The target is a DUF1850 domain-containing protein from Halobacteriales.

Target sequence: MTHVSPRIGTERADTGERIITQPVENGTAVALEYTHSVEKSRVYDGYTVRGEKLAMTRMEFESYGWGLPADANVTREDGHLVSHPEGSFAELSVSPGEIAGHRLHVGDRTYDLVERSNGTSVRIYVERESPLDSLP

Starting nanobody, numbered sequentially along the chain: QVQLQESGGGLVQPGGSLRLSCAASGSISSLDILGWYRQAPGKQREPVAISFTGGPIGYAEPVKGRFTISRDNAQNKVYLQMNSLKPEDTAVYYCWLLRAGYARESWGQGTQVTVSS

A model of the two together, with the target as the first chain:
């Protein structure tokens, strides 16, 4: 058998302590949700699992202070500005804070990063678990 | 953590121009969202100009046509060209960065712009 099960791993950046392990598939939605420090409105950074990377899919901002860009791939949807950036990351690096209230969404699951990290920086990445790694 | 430092503020007469600069201590990429906010005395900090991921640009209505945001990712700098300045533009201007892949805002310490005759 050559199938390797992908998973989202999250660990403390300073110690390497694993705090989240979540099985996923290619195409699983992954997102970071947090609060803008000045506007106190929601920010949503959307990704999808693609191989061993997180490919960006959309960014949403709740803001009423900005005009719409004239010629951009940015739209207004129910009071949100939505963009569709291109890019991919081998890992995300997050410094969760109580005011920002960072949450991690992996498929249908939601994790409170502030609580899980006890306020320390974390790294979020896709990894493969070999069947051999599960043997005693 | 990226640190941001603004410069270029000062006193200018109505109708004048200023160019604000913001130097970042770390790399800026085309995926990052960059912007300028301002805070006038007794008011809440408000957005002025935003450079979204991938190039789209938004301006607050009072500054449209007068202000231009730009960035130089190779030099890790963001600029705000302010033309046709009015007394209502008097404020502390703050550089702002939202780094892709970090879900983290960074703010500069601000630079004062004063427009008076």
């Amino acid at each position: 058998m050559t199938h390797v099960s992908p998973r989202i791993g999250t660990e403390r950046a300073d110690t390497g302590e694993r705090i989240i392990t979540q099985p996923v598939e290619n195409g699983t939605a992954v997102a970071l949700e947090y609060t803008h420090s000045v506007e106190k409105s929601r920010v949503y950074d959307g990704y999808t699992v693609r191989g061993e990377k997180l490919a960006m899919t959309r960014m949403e901002f709740e803001s009423y202070g900005w005009g719409l860009p004239a010629d951009a791939n940015v739209t207004r949807e129910d009071g949100h500005l939505v963009s569709h950036p291109e890019g991919s990351f081998a890992e995300l690096s997050v410094s969760p804070g109580e005011i920002a209230g960072h949450r991690l969404h992996v498929g249908d699951r939601t994790y409170d990063l502030v609580e899980r990290s006890n306020g320390t920086s974390v790294r979020i990445y896709v990894e493969r678990e070999s069947p051999l790694d599960s043997l005693p | 953590q990226v640190q941001l430092q603004e410069s270029g503020g000062g006193l200018v007469q109505p109708g004048g121009s200023l160019r604000l600069s913001c130097a970042a201590s770390g790399s800026i990429s085309s995926l990052d969202i960059l912007g300028w906010y301002r805070q006038a005395p007794g008011k809440q900090r408000e957005p002025v100009a935003i450079s979204f991921t991938g190039g789209p640009i938004g301006y607050a209505e009072p500054v449209k046509g007068r202000f231009t945001i730009s960035r130089d990712n190779a030099q890790n700098k963001v600029y705000l060209q302010m033309n046709s300045l009015k007394p209502e533009d008097t404020a502390v201007y703050y550089c702002w960065l939202l780094r892709a892949g970090y879900a983290r805002e960074s703010w500069g310490q601000g630079t004062q712009v004063t427009v008076s005759s």

Every structure and binding outcome here is predicted by computation, and none is measured.

## Candidate 1: F52L/G54Q

The starting nanobody is our first template, the design to beat. In its CDR2, F52 rests against target F61, W66, P69 and L81, while G54 has no steady partner. Does F52L/G54Q weaken or strengthen the association?

It strengthens it, the prediction says, and becomes the template. L52 keeps only target F61, but Q54 reaches target P85 and E86 and hydrogen-bonds to the E86 backbone. That bond may outweigh the lost packing, though the two replacements are judged together.

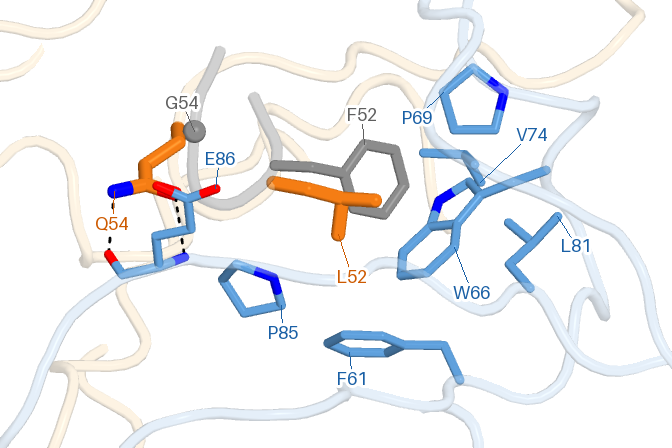
F52L/G54Q, with old side chains gray, new ones orange and target residues blue, including F61, W66, P85 and E86. Here and below, any dashes link polar atoms that lie close in one sampled model; only those that persist from model to model count as bonds in the text.

## Candidate 2: T53N/Y102R

T53 in CDR2 touches target P85, and Y102 in CDR3 lies against target S93. If our budget covers only improvements, does T53N/Y102R qualify?

It does: predicted binding rises, and both replacements carry forward. The old contacts persist, N53 adds a hydrogen bond to target S83, and binder L98 now meets target F61. Asparagine's longer polar reach may help, but R102 could also contribute.

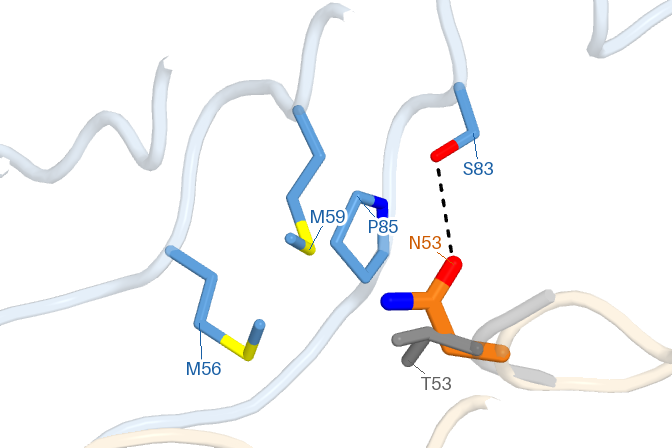
T53N beside target M56, M59, S83 and P85.

## Candidate 3: A100V/A103V

In CDR3, A100 touches target F89, while A103 sits against target L32 and Y34, its backbone hydrogen-bonded to target H102. After A100V/A103V, does the nanobody bind more or less avidly?

Far less avidly, by prediction, so the template stands. No reliable pose emerges. Valine branches close to the backbone and may crowd one or both alanine sites.

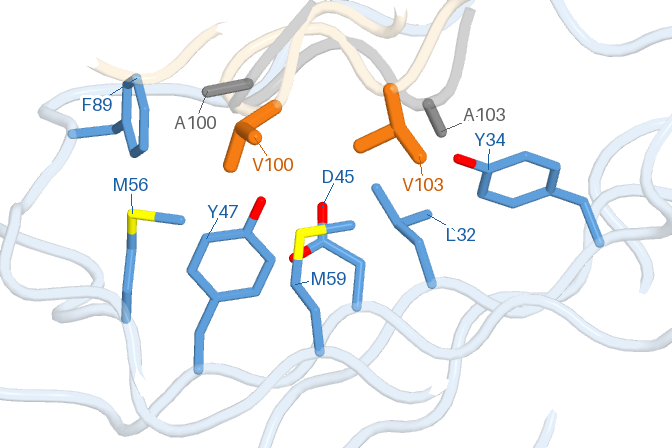
A100V/A103V overlaid on the template's pose, near target L32, Y34 and F89.

## Candidate 4: Q54H

Binder Q54 leans on target loop residue E86 and hydrogen-bonds to its backbone. Should we consider Q54H a downgrade?

Yes, a predicted downgrade, and glutamine stays. H54 retains the bond and touches target P85, but binder L98 loses target F61. The stiffer ring may make the same bond at some cost to the fit elsewhere.

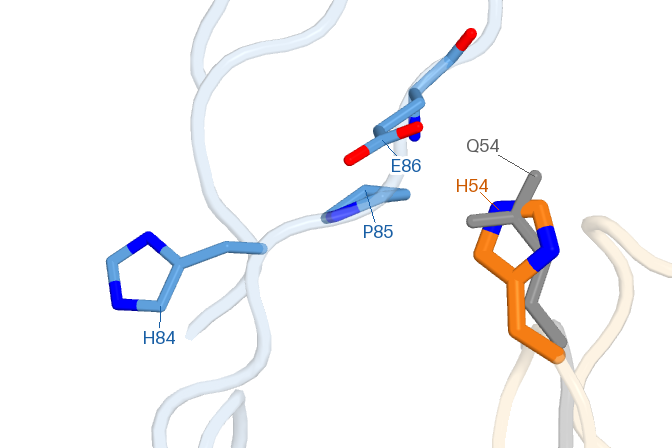
Q54H beside target H84, P85 and E86.

## Candidate 5: L31F/W96Y

L31 in CDR1 contacts target M56 and G87, and W96 in CDR3 grazes target H36. Which binds more strongly, L31F/W96Y or the template?

Neither: they look equivalent in the prediction, and the template is kept. The pose changes, however, with the F31 backbone hydrogen-bonding to target H36 and Y96 lacking a steady partner. The tie therefore does not show that these side chains suit the original pose.

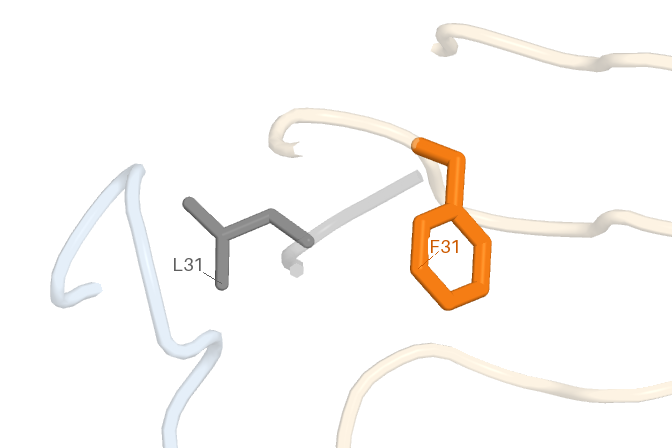
L31F with the old binder overlaid on the new pose and no target residue close enough to draw.

## Candidate 6: L52M/L98W

Binder L52 now touches target V74, and L98 in CDR3 nestles against Y34, M59 and F61 on the target's strands. Does L52M/L98W tighten or loosen the association?

It is predicted to loosen it greatly, so both leucines stay. There is no trustworthy pose to inspect. Tryptophan may be too bulky for that hydrophobic patch, although methionine could share the blame.

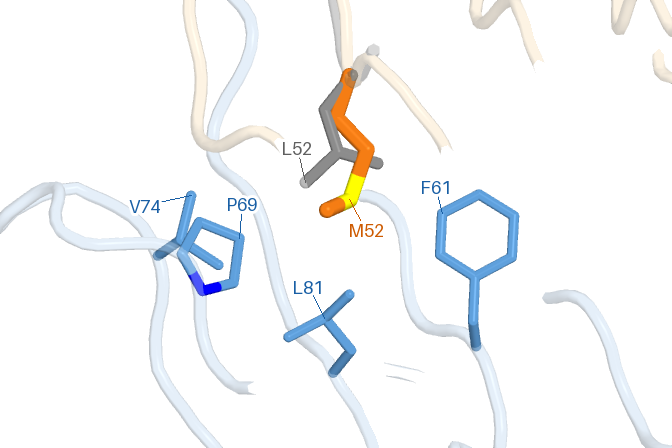
L52M overlaid on the template's pose, near target F61, P69, V74 and L81.

## Candidate 7: Q54G/R102S

Binder Q54 bonds to the backbone of target E86, and binder R102 rests on target S93. If we pay only for better binding, does Q54G/R102S make the cut?

No, computed binding falls sharply, and the template holds. S102 still touches target S93, but G54 has no lasting contact. Binder Y37 gains packing against target E39, while binder P56 and A103 lose target P69 and L32, respectively. Losing glutamine's anchor is a plausible cause, though it is not isolated here.

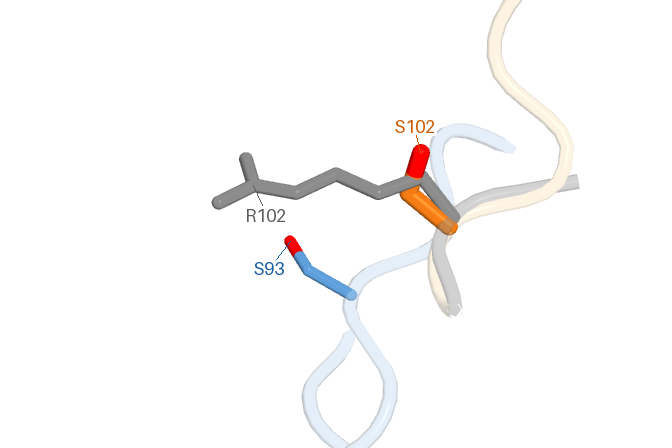
R102S beside target S93.

## Candidate 8: I33V

I33 in CDR1 presses against target M59 and F61. After I33V, is binding more or less avid?

More avid, the prediction suggests, and this becomes the template. V33 keeps both partners, so the contacts do not explain the gain. Perhaps a branched side chain one carbon smaller settles more easily against them.

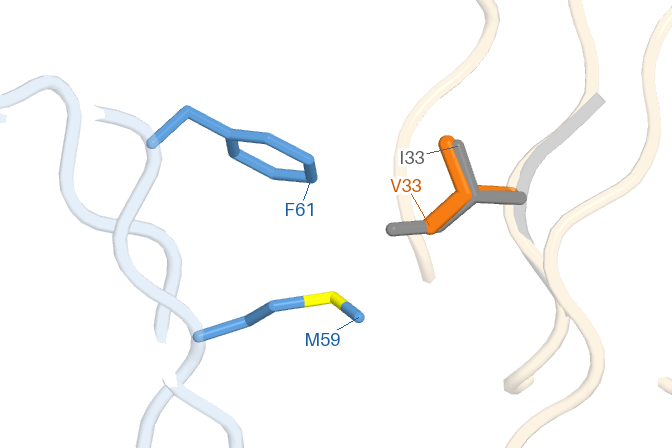
I33V against target M59 and F61.

## Candidate 9: A103K

Binder A103 tucks its methyl group against target L32 and Y34 while its backbone bonds to target H102. Is A103K a step down from the template?

Yes, a large one in the prediction, and alanine stays. No dependable pose is found. Lysine is probably too long for this partly hydrophobic site, and burying its charge would be costly.

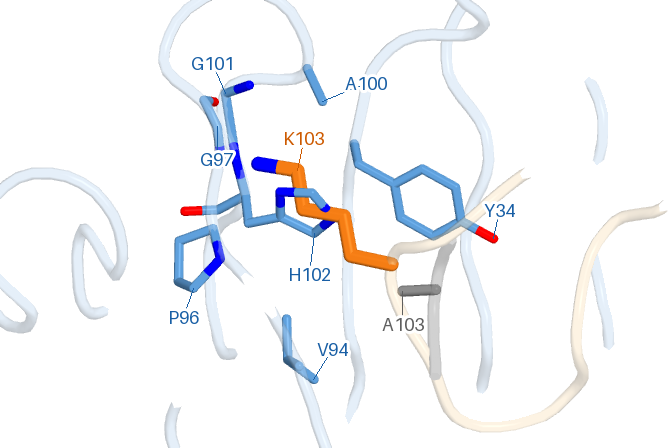
A103K overlaid on the template's pose, near target Y34, V94 and H102.

## Candidate 10: L31W/V33H

In CDR1, L31 now lies against target G87 and F89, and V33 against target M59 and F61. Ranking L31W/V33H against the template, which binds more strongly?

The template, by a wide predicted margin, so it remains. The candidate cannot be placed with confidence. Histidine brings a polar ring to a greasy patch and tryptophan adds considerable bulk; either could disrupt the fit.

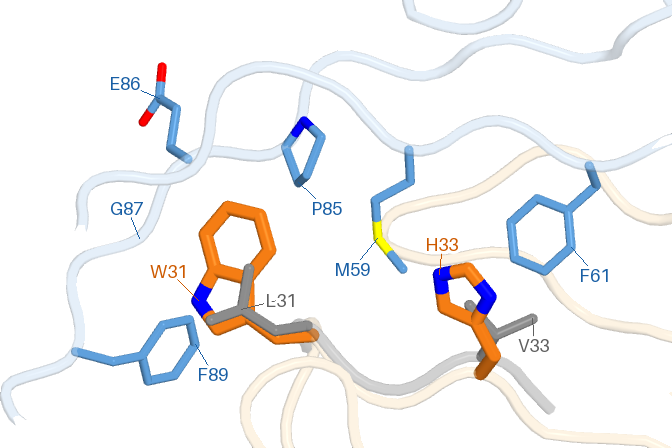
L31W/V33H near target M59, F61, G87 and F89.

## Candidate 11: L31Y

Here binder L31, the neighbor of target G87 and F89, changes alone. Does L31Y weaken or strengthen the association?

It weakens the modelled association severely, leaving no convincing pose, and leucine is retained. Aromatic rings may fit poorly here: the candidate carrying phenylalanine held level, but only in another pose.

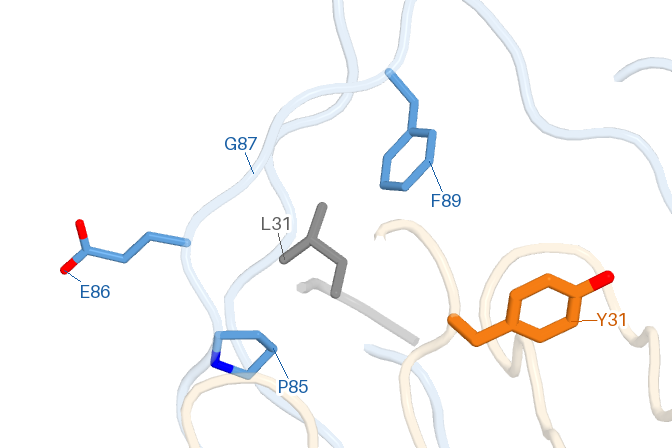
L31Y overlaid on the template's pose, near target P85, E86, G87 and F89.

## Candidate 12: P56H/A103W

P56 in CDR2 meets target P69, D71 and V74, and binder A103 sits by target L32, Y34 and H102. With room only for improvements, does P56H/A103W earn a place?

It does not; predicted binding drops steeply, and the template stays. Yet H56 hydrogen-bonds to target D71, and W103 adds packing against target V43, M59 and V94, plus hydrogen bonds to target D45 and Y47. Binder E105 also gains target Y34. Meanwhile, binder L31 loses target G87 and F89, and binder Q54 loses its bond to target E86. The larger side chains may win local contacts by prying other parts of the interface apart.

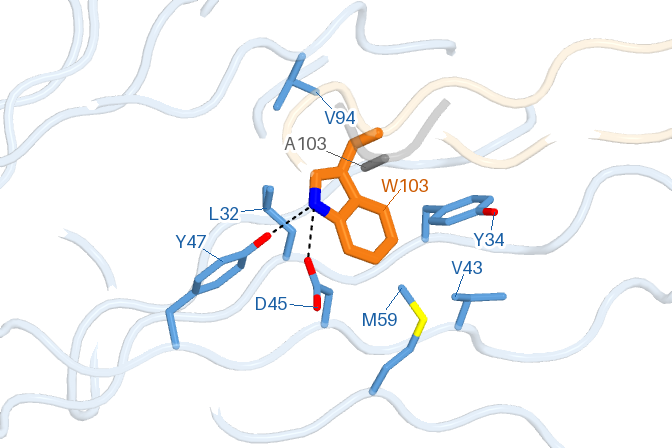
A103W among target L32, Y34, V43, D45, Y47, M59 and V94.

## Candidate 13: W96Q/A100M

In CDR3, W96 now rests on target H36, and A100 only brushes target F89. Does W96Q/A100M bind more or less avidly?

Much less avidly, according to the prediction, so the template is unchanged. Without a reliable pose the cause is uncertain: methionine may not fit, or glutamine may poorly replace tryptophan's broad ring.

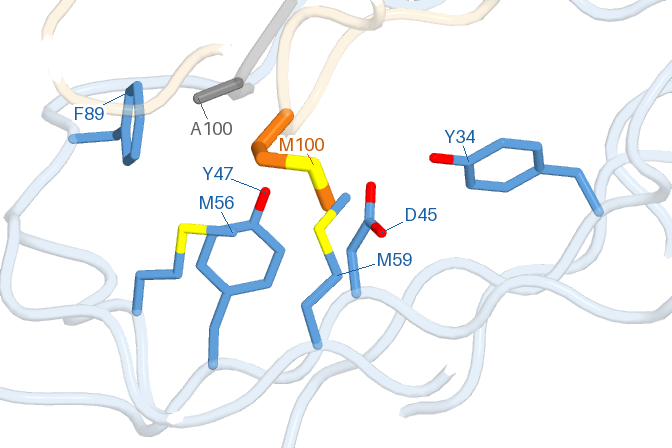
A100M overlaid on the template's pose, near target Y34, M56, M59 and F89.

## Candidate 14: N53V/L98G

Binder N53 hydrogen-bonds to target S83 and touches target P85, while binder L98 covers target Y34, M59 and F61. Should N53V/L98G count as a downgrade?

Yes, a severe predicted downgrade, and it is set aside. No credible pose appears. Valine's side chain cannot hydrogen-bond and glycine has no side chain to pack, so either loss could be responsible.

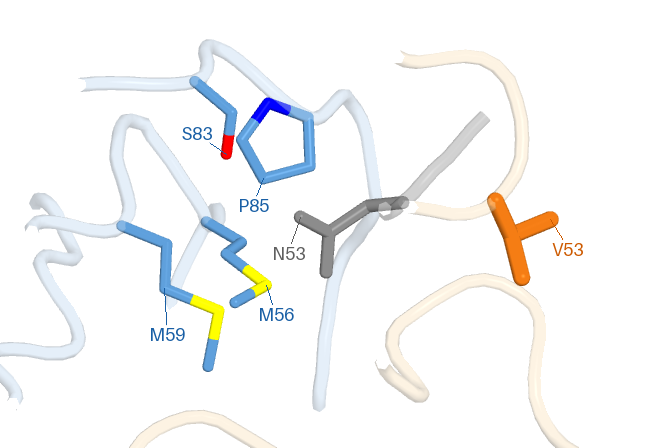
N53V overlaid on the template's pose, near target M56, M59, S83 and P85.

## Candidate 15: Y59K/R104K

Y59 in CDR2 shares a backbone-to-backbone hydrogen bond with target W66, and R104 in CDR3 bonds to target S95. Which is the stronger binder, Y59K/R104K or the template?

The template is predicted to be far stronger and is kept. The candidate has no well-defined pose. The old contacts do not readily explain this, since lysine could in principle make both bonds.

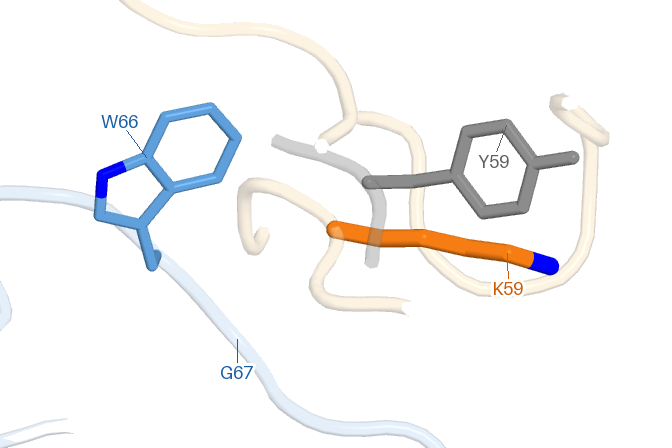
Y59K beside target W66 and G67.

## Candidate 16: E105T

E105 in CDR3 lies against target S37, hydrogen-bonding to both its side chain and its backbone. Does E105T strengthen or weaken the association?

It greatly weakens the predicted association, and glutamate stays. No pose is reliable, but threonine, shorter and uncharged, probably cannot reproduce the carboxylate's hold on this loop.

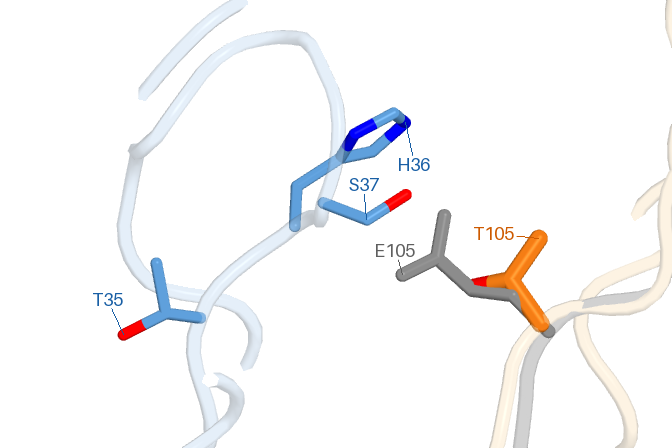
E105T overlaid on the template's pose, near target T35, H36 and S37.

## What the predictions favor

The best design is candidate 8, which carries I33V/F52L/T53N/G54Q/Y102R and is predicted to bind far better than the start.

Its sequence: QVQLQESGGGLVQPGGSLRLSCAASGSISSLDVLGWYRQAPGKQREPVAISLNQGPIGYAEPVKGRFTISRDNAQNKVYLQMNSLKPEDTAVYYCWLLRAGRARESWGQGTQVTVSS

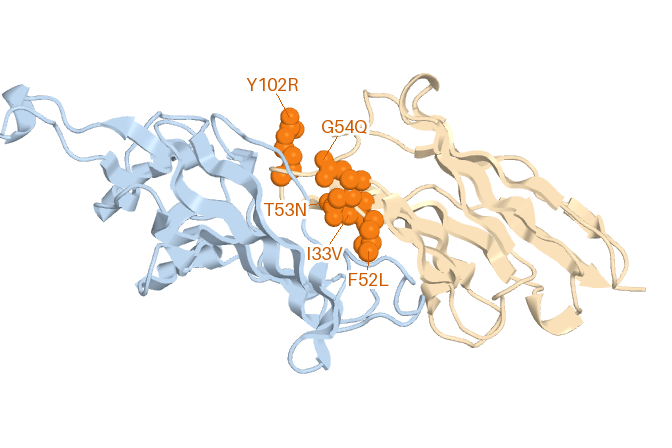
The final complex, with the target pale blue, the binder pale orange and the I33V/F52L/T53N/G54Q/Y102R side chains as orange spheres.

The predictions favor modest aliphatic side chains at the center, where binder V33, L52 and L98 surround target F61. Binder L31 covers target F89, and the small A103 fits against target L32 and Y34.

Around this packing, they favor polar groups with enough reach: binder N53 to target S83, Q54 to the target's E86 backbone, and E105 to target S37. Single replacements support L31, V33, Q54, A103 and E105, whereas L52, N53, L98 and R102 are judged only in pairs. The backbones of binder Y59 and G101 bond to target W66 and S93, respectively. Framework residues Y37, R45, P47 and W107 also contact the target, though none is varied.

The predictions argue against extra bulk at binder 103, aromatic rings at 31 and a short side chain at 105, and more tentatively against enlarging 100 or drastically resizing 98. Above all, they disfavor gaining contacts in one place at the expense of those already holding elsewhere.